# Reshaping a nanobody interface with a YcfA family protein

The starting design is a nanobody that sits against a bacterial YcfA family protein using all three CDRs and part of its framework.

Target: MGGPRKTRAVRAALLSKGFIADDTHHEMFWLVVEGRKTSIRTRISHGVAEYGDNLLALVARQAGLSKQELYRLIDCPMDAEKLKRLLVERGKVRL

Starting nanobody: DVQLQASGGGSVQAGGSLRLSCVASQNLSRFIQVGWYRQVPGSQRERVALINGGFILYAGSVEGRFTISRDNAKNSIYLQMNNLKPEDSAVYYCRAAGEDTYWGQGTQVTVSS

A model of the two together, with the target as the first chain:
């Protein structure tokens, strides 16, 4: 569970796990929980075709996740409910 | 690649209704997020409504008056706009997002007092 991921796959994964791309430039992704935008956000640049280890680590930190958890989110094992519970348990999201 | 065709705009008096439609040239179901945005000249484009998977999010100014829906069988995204106000006058753009993002060309809505 490592290595680069296509930027397009990272975007699709974020959207499928409860993030929205709510700006006109489509670079900022915001986690929505129970109909409300949270403070959890990450930026996915248009100018990068693949996200390597360092950039994925940055995305993970911004999303309140470990790098391994981000790989699971991108590769499909973590669902949106599990992501919500994890971030609430960590105090990153308040219900 | 994918084209979105927005229609259904027009002129209406305050209190009236319009239904916007947006037809995708390809399978709409490949897009996790679909939505409607609007823009008045000199302002940035703002979110009106979106569907993202199993949830729907509205701008506060339109909640209770507007309803977004999608029909994957017809490759279409809709916006039912009720109780229209002059402040709703704008060009309305549909948007579909997944691995990539596509925008429609816009449809003008004009609400007169």
């Amino acid at each position: 569970m490592g290595g680069p991921r296509k930027t397009r796959a990272v975007r699709a994964a974020l959207l499928s796990k409860g993030f929205i791309a709510d700006d006109t430039h489509h670079e900022m992704f915001w986690l929505v929980v129970e109909g409300r935008k949270t403070s959890i956000r990450t930026r996915i640049s248009h100018g990068v075709a693949e996200y390597g280890d360092n950039l994925l680590a940055l995305v993970a930190r911004q999303a309140g996740l470990s790098k391994q958890e981000l790989y699971r989110l991108i590769d499909c094992p973590m669902d949106a409910e599990k992501l919500k519970r994890l971030l609430v348990e960590r105090g990153k999201v308040r219900l | 690649d994918v084209q979105l065709q927005a229609s259904g705009g027009g002129s209406v008096q305050a209190g009236g209704s319009l239904r916007l439609s947006c037809v995708a040239s390809q399978n709409l179901s490949r897009f996790i997020q679909v939505g409607w945005y609007r823009q008045v000249p000199g302002s940035q484009r703002e979110r009106v409504a979106l569907i993202n998977g199993g949830f729907i999010l509205y701008a506060g100014s339109v909640e209770g008056r507007f309803t977004i829906s999608r029909d994957n069988a017809k490759n279409s995204i809709y916006l039912q706009m009720n109780n229209l106000k002059p402040e709703d006058s704008a060009v309305y753009y549909c948007r579909a997002a997944g691995e990539d993002t596509y925008w429609g060309q816009g449809t003008q809505v004009t609400v007169s007092s």

Numbering is sequential along each chain, with no antibody scheme. Nanobody I32 and Q33 in CDR1 rest on the target helix around L15. In CDR2, L50, N52 and F55 gather around target I20 on the adjoining strand, while framework Y37 and R47 engage target A21 and D22. In CDR3, R95 hydrogen bonds to the target's A21 backbone and H26, and E99 and D100 form salt bridges with target R8.

All structures and binding effects described here come from computation, not measurement. Each variant is built from and compared with the best design so far, called the reference.

## Variant 1

With I to R at position 32 and R to K at position 95, predicted affinity is lower. R32 gains a hydrogen bond to the target's L15 backbone but leaves target A12. The shorter K95 keeps its bond to the target's A21 backbone and loses the one to H26. Either substitution could be responsible.

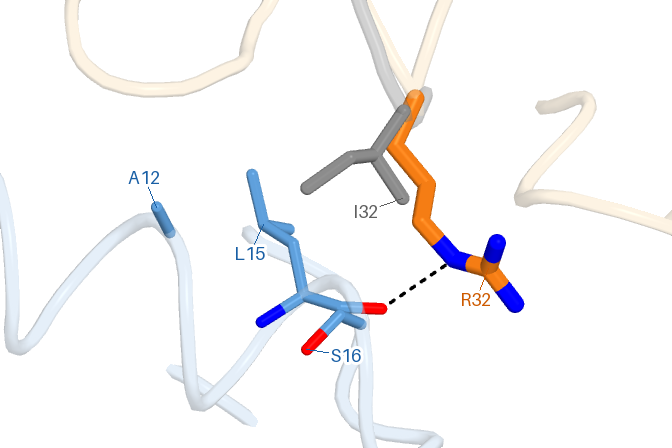
I to R at position 32 beside target A12, L15 and S16, with the old side chain gray, the new one orange and target residues blue. In every panel, a dashed line is a polar contact in that particular model; the text counts only contacts that most of the models share.

## Variant 2

I to Y at position 32, L to N at position 50 and R to N at position 95 leave predicted affinity about level, so the reference stays. Y32 still meets target L15 and S16, and N50 still meets target I20. N95 loses the arginine's hydrogen bonds, but nanobody Y37 forms new ones to target H26 and the D22 backbone, which may compensate.

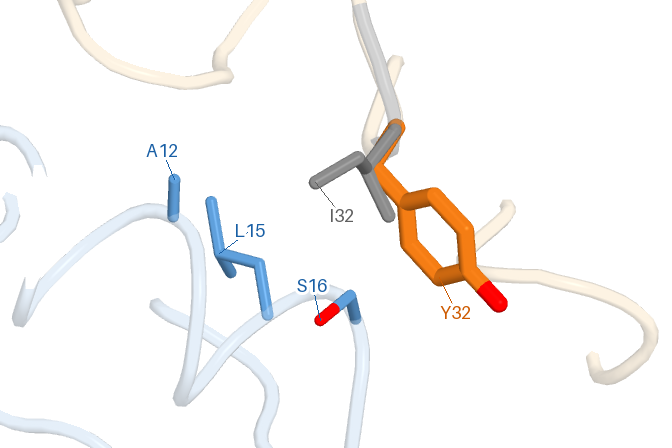
I to Y at position 32 beside target A12, L15 and S16.

## Variant 3

Combining N to F at position 52, L to A at position 57 and D to R at position 100 scores far below the reference. No reliable pose emerges. Plausibly, phenylalanine cannot replace N52's hydrogen bond to the target's F19 backbone, and R100 repels target R8.

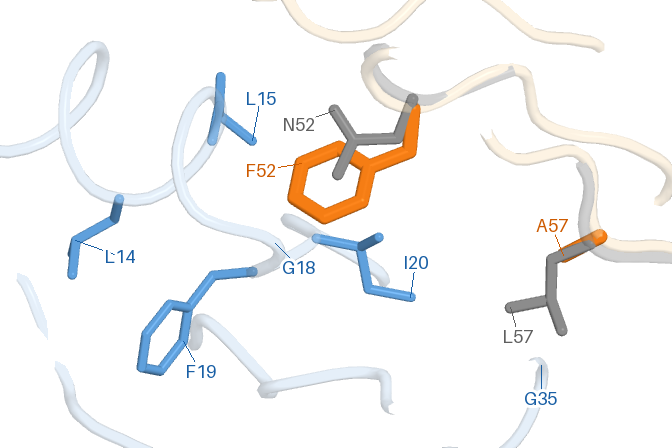
N to F at position 52 and L to A at position 57, overlaid on the reference pose near target F19, I20 and G35.

## Variant 4

L to D at position 57 with G to F at position 98 is computed to be roughly neutral and is not kept. D57 forms a salt bridge with target K37, and F98 lies against target A12. These gains may be offset by nanobody R95 losing its bond to the target's A21 backbone.

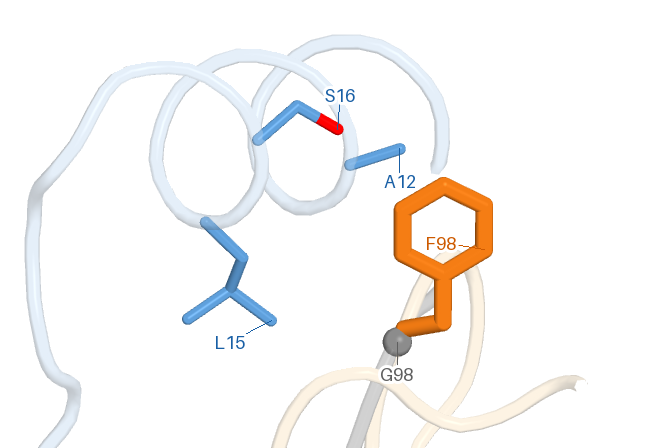
G to F at position 98 near target A12, L15 and S16.

## Variant 5

R to L at position 95 plus G to D at position 98 is computed to be unfavorable. The binding geometry is uncertain, but leucine lacks arginine's hydrogen-bonding groups, and D98 would bring a charge near the target's nonpolar A12 and L15.

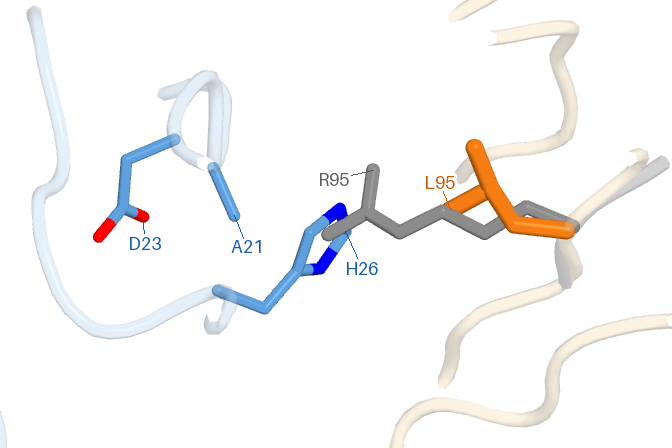
R to L at position 95 near target A21, D23 and H26.

## Variant 6

Predicted affinity is much lower with I to G at position 32 and F to S at position 55. The nanobody can no longer be placed with confidence. Both substitutions strip away hydrophobic surface, probably uncovering the target's helix and its I20 and V32 patch together.

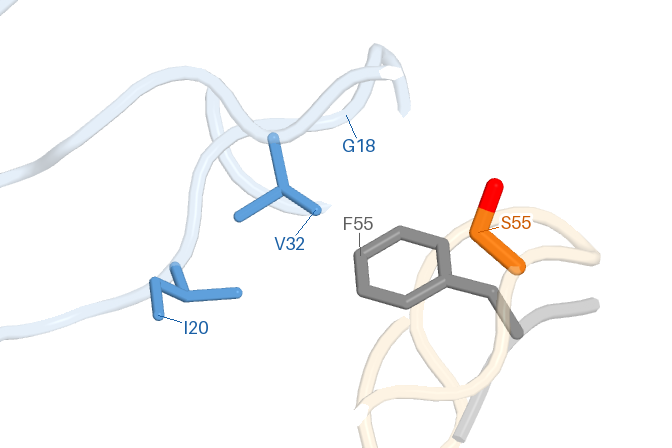
F to S at position 55 near target G18, I20 and V32.

## Variant 7

Pairing I to F at position 32 with L to N at position 50 scores far below the reference, with no dependable pose. Variant 2 tolerated both N50 and an aromatic residue at position 32, so neither polarity nor bulk alone explains this.

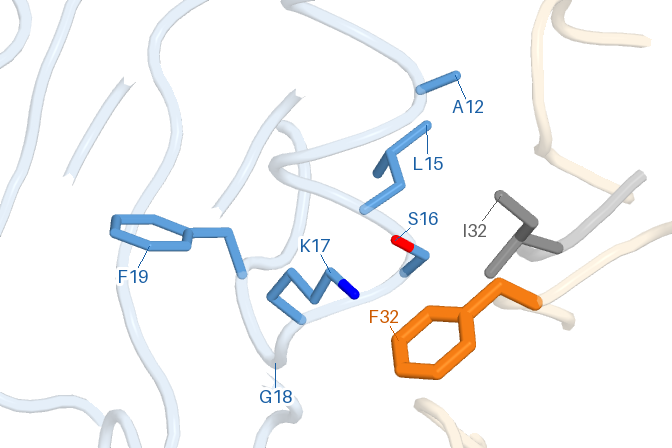
I to F at position 32 near target A12, L15, S16 and F19.

## Variant 8

Q to V at position 33, R to F at position 95 and T to L at position 101 are together computed to be strongly unfavorable. Polar residues that met target L15, A21 and H26 all turn hydrophobic. With the pose unresolved, the cause cannot be assigned.

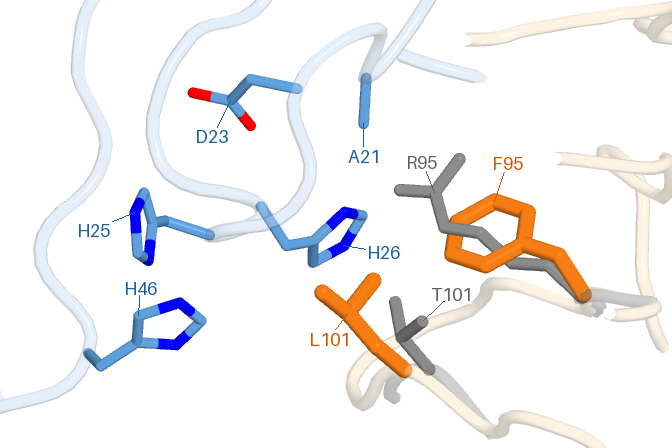
T to L at position 101 and R to F at position 95, overlaid on the reference pose near target A21, D23 and H26.

## Variant 9

L to M at position 50 and A to F at position 97 give much lower predicted affinity. A97 only grazes target L15 and H26, so a ring may crowd that spot, though there is no trustworthy pose to check.

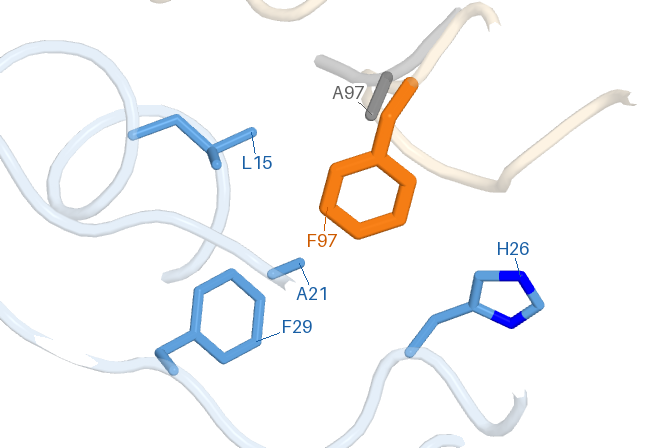
A to F at position 97 near target L15, A21 and H26.

## Variant 10

L to F at position 50, E to W at position 99 and D to F at position 100 score far below the reference. No convincing complex results. Both acidic partners of target R8 are gone, and aromatic rings are probably poor replacements for those salt bridges.

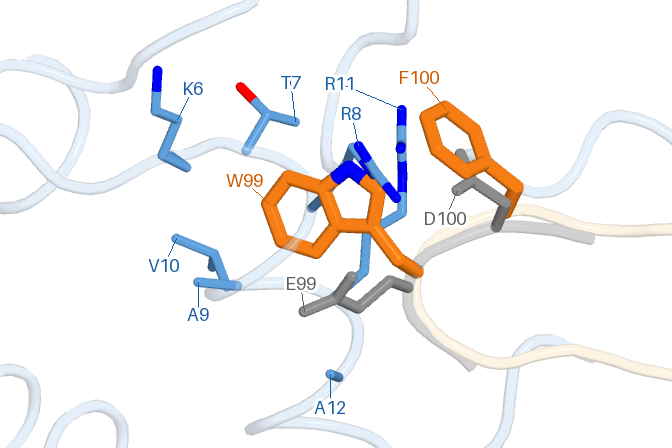
E to W at position 99 and D to F at position 100, overlaid on the reference pose near target R8, R11 and A12.

## Variant 11

With G to K at position 53, R to F at position 95 and G to F at position 98, predicted affinity is higher, and this becomes the reference. K53 hydrogen bonds to the target's S16 backbone and F98 covers target A12, where the glycines offered little. F95 trades hydrogen bonds for packing against target H26, while framework Y37 and R45 gain bonds to target D23 and T24. F95 and F98 each appeared earlier without a gain, so K53 or the combination may be what matters.

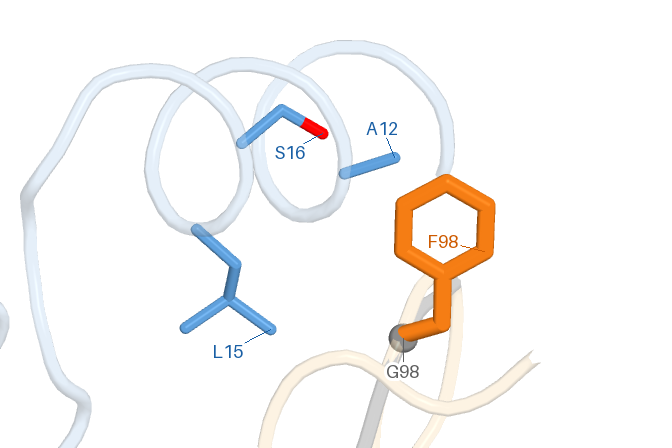
G to F at position 98 near target A12, L15 and S16.

## Variant 12

L to E at position 50, F to Y at position 55 and L to I at position 57 are computed to be highly unfavorable. Placement is uncertain. E50 may be repelled by target D22, and the Y55 hydroxyl may suit the target's nonpolar I20 and V32 poorly.

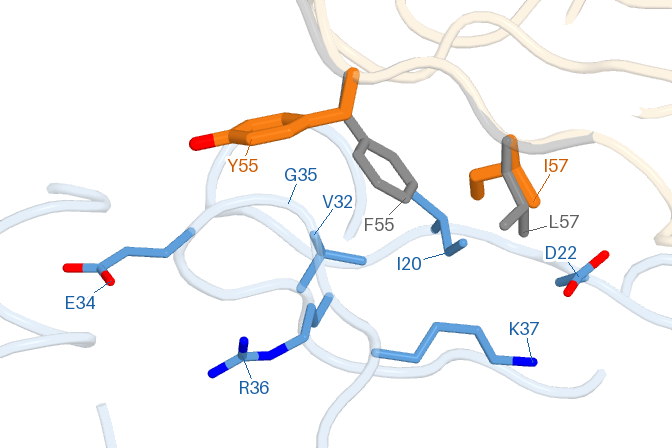
F to Y at position 55 and L to I at position 57, overlaid on the reference pose near target I20, V32 and K37.

## Variant 13

F to R at position 95 with A to T at position 97 scores above the reference, and both are carried forward. The restored arginine finds new partners, replacing the ring's contact on target H26 with salt bridges to target D23 and E27. T97 only brushes target R11 and L15, so charge pairing is the likelier explanation, although it is not isolated.

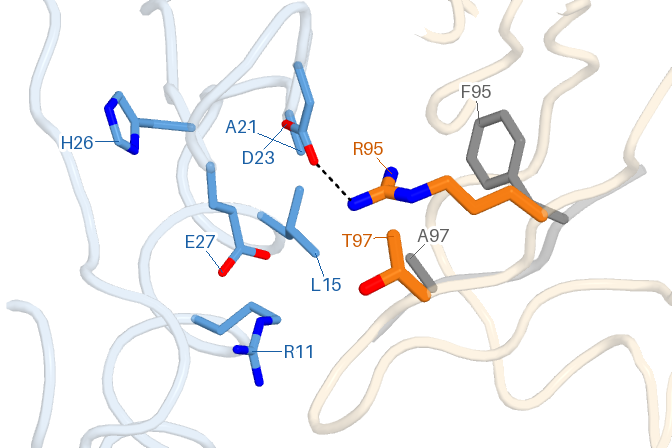
F to R at position 95 and A to T at position 97 near target R11, L15, D23 and E27.

## Variant 14

Predicted affinity is far lower after T to G at position 97 and F to Y at position 98. The model finds no reliable arrangement. Glycine may loosen CDR3, and tyrosine adds a hydroxyl, possibly hard to bury, to the ring that covered target A12.

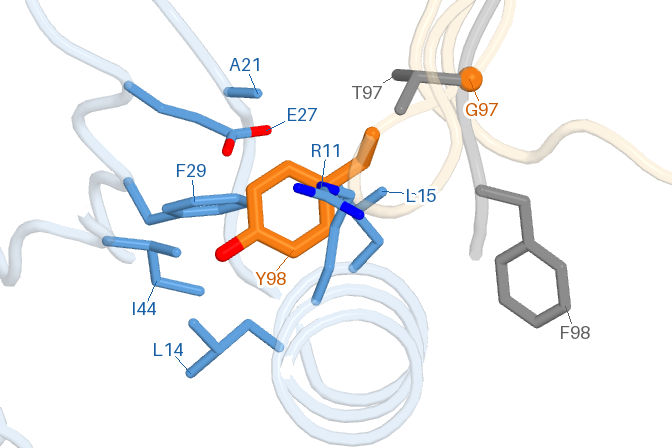
F to Y at position 98 and T to G at position 97, overlaid on the reference pose near target R11, L15 and E27.

## Variant 15

F to M at position 55 and R to L at position 95 score below the reference. M55 retains target V32 but loses the ring's reach to target I20 and G35. L95 leans on target H26 and cannot pair with target D23 and E27. Both losses plausibly contribute.

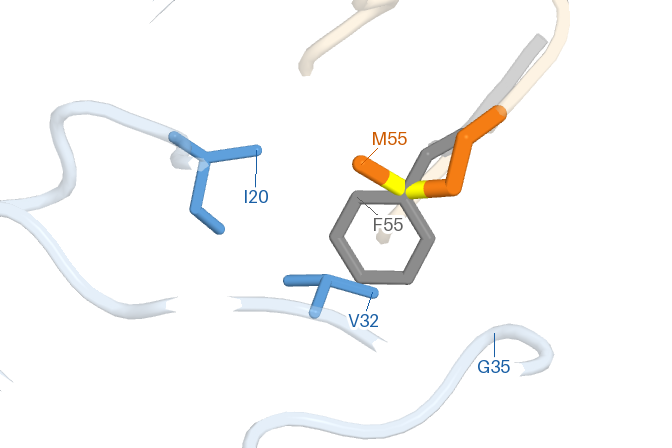
F to M at position 55 near target I20, V32 and G35.

## Variant 16

L to I at position 50, R to S at position 95 and T to Y at position 97 are computed to be strongly unfavorable. I50 stays on target I20, and Y97 adds packing against target R11, L15 and H26. S95, however, makes no lasting contact, suggesting that the extra packing cannot make up for the lost salt bridges.

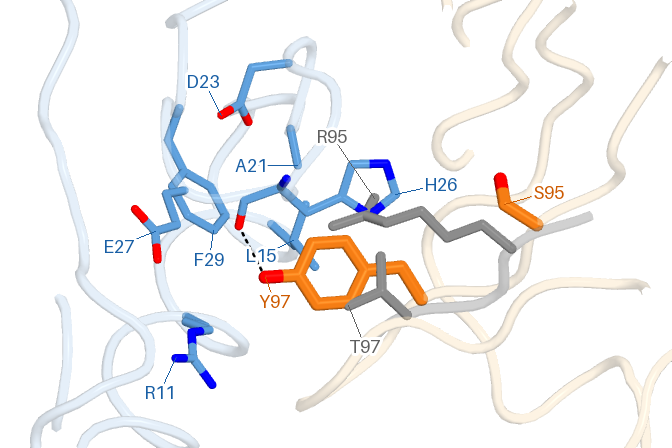
T to Y at position 97 and R to S at position 95 near target R11, D23, H26 and E27.

## Variant 17

I to L at position 32, L to Y at position 50 and E to D at position 99 lower predicted affinity. L32 loses target S16, but Y50 stays on target I20, D99 preserves the links to target R8 and R11, and new contacts appear elsewhere. The contacts do not clearly explain the decline.

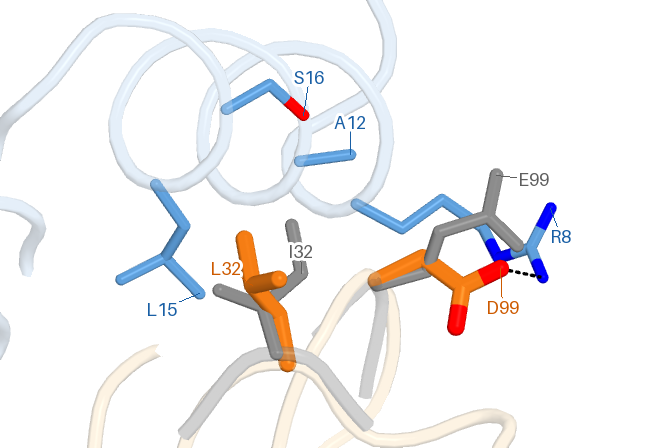
E to D at position 99 and I to L at position 32 near target R8, L15 and S16.

## Variant 18

N to Y at position 52 with T to I at position 101 is computed to be favorable and becomes the reference. Y52 exchanges a hydrogen bond to the target's F19 backbone for bonds to its L15 and G18 backbones, and lies across target L15, G18, F19 and I20. Tyrosine seems suited to this helix-to-strand junction because it offers both a broad ring and a polar tip. I101 settles against target R11 and may share the credit. Nanobody K53 loses its bond to target S16.

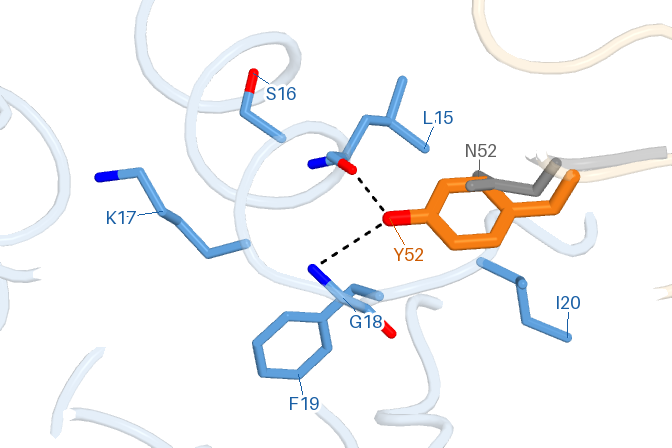
N to Y at position 52 near target L15, G18, F19 and I20.

## Variant 19

I to V at position 32 and L to I at position 57 score far below the reference, without a credible pose. I32 rests on target L15, while L57 only skims target I20 and K37. These contacts do not account for so large an effect from conservative substitutions.

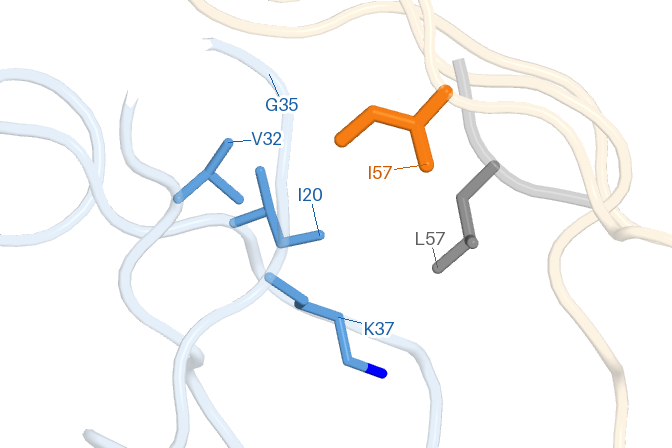
L to I at position 57 near target I20, V32 and K37.

## What the predictions favor

The best design is variant 18: DVQLQASGGGSVQAGGSLRLSCVASQNLSRFIQVGWYRQVPGSQRERVALIYKGFILYAGSVEGRFTISRDNAKNSIYLQMNNLKPEDSAVYYCRATFEDIYWGQGTQVTVSS

It carries Y52, K53, T97, F98 and I101, with R95 replaced and later restored. Its predicted affinity is far higher than the starting design's, and confidence in the modelled interface is moderate.

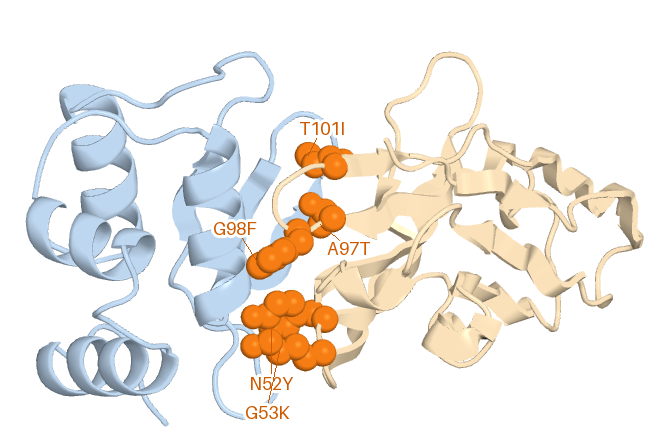
The final complex, with the target pale blue, the nanobody pale orange and side chains that differ from the start as orange spheres.

The predictions favor aromatic coverage of the target's helix and adjoining strand: nanobody F98 on target A12 and L15, Y52 at the junction, and F55 on target I20, V32 and G35. Nanobody I32 and I101 add aliphatic packing against target L15 and R11, respectively.

Around that patch, they favor complementary charges: arginine at position 95 for target D23 and E27, and acids at positions 99 and 100 for target R8. Nanobody Q33 hydrogen bonds to the target's A21 backbone. Framework Y37, Q44, R47 and W103 together engage target D22, D23 and H25, though no variant tests them.

Changes to avoid include shrinking F55, removing the acids facing target R8, placing a ring at position 97, and replacing R95 once it pairs with the target's acids. No variant altering I32, L50 or L57 improves predicted affinity. Since every variant combines substitutions, these preferences are inferences and may depend on the surrounding residues.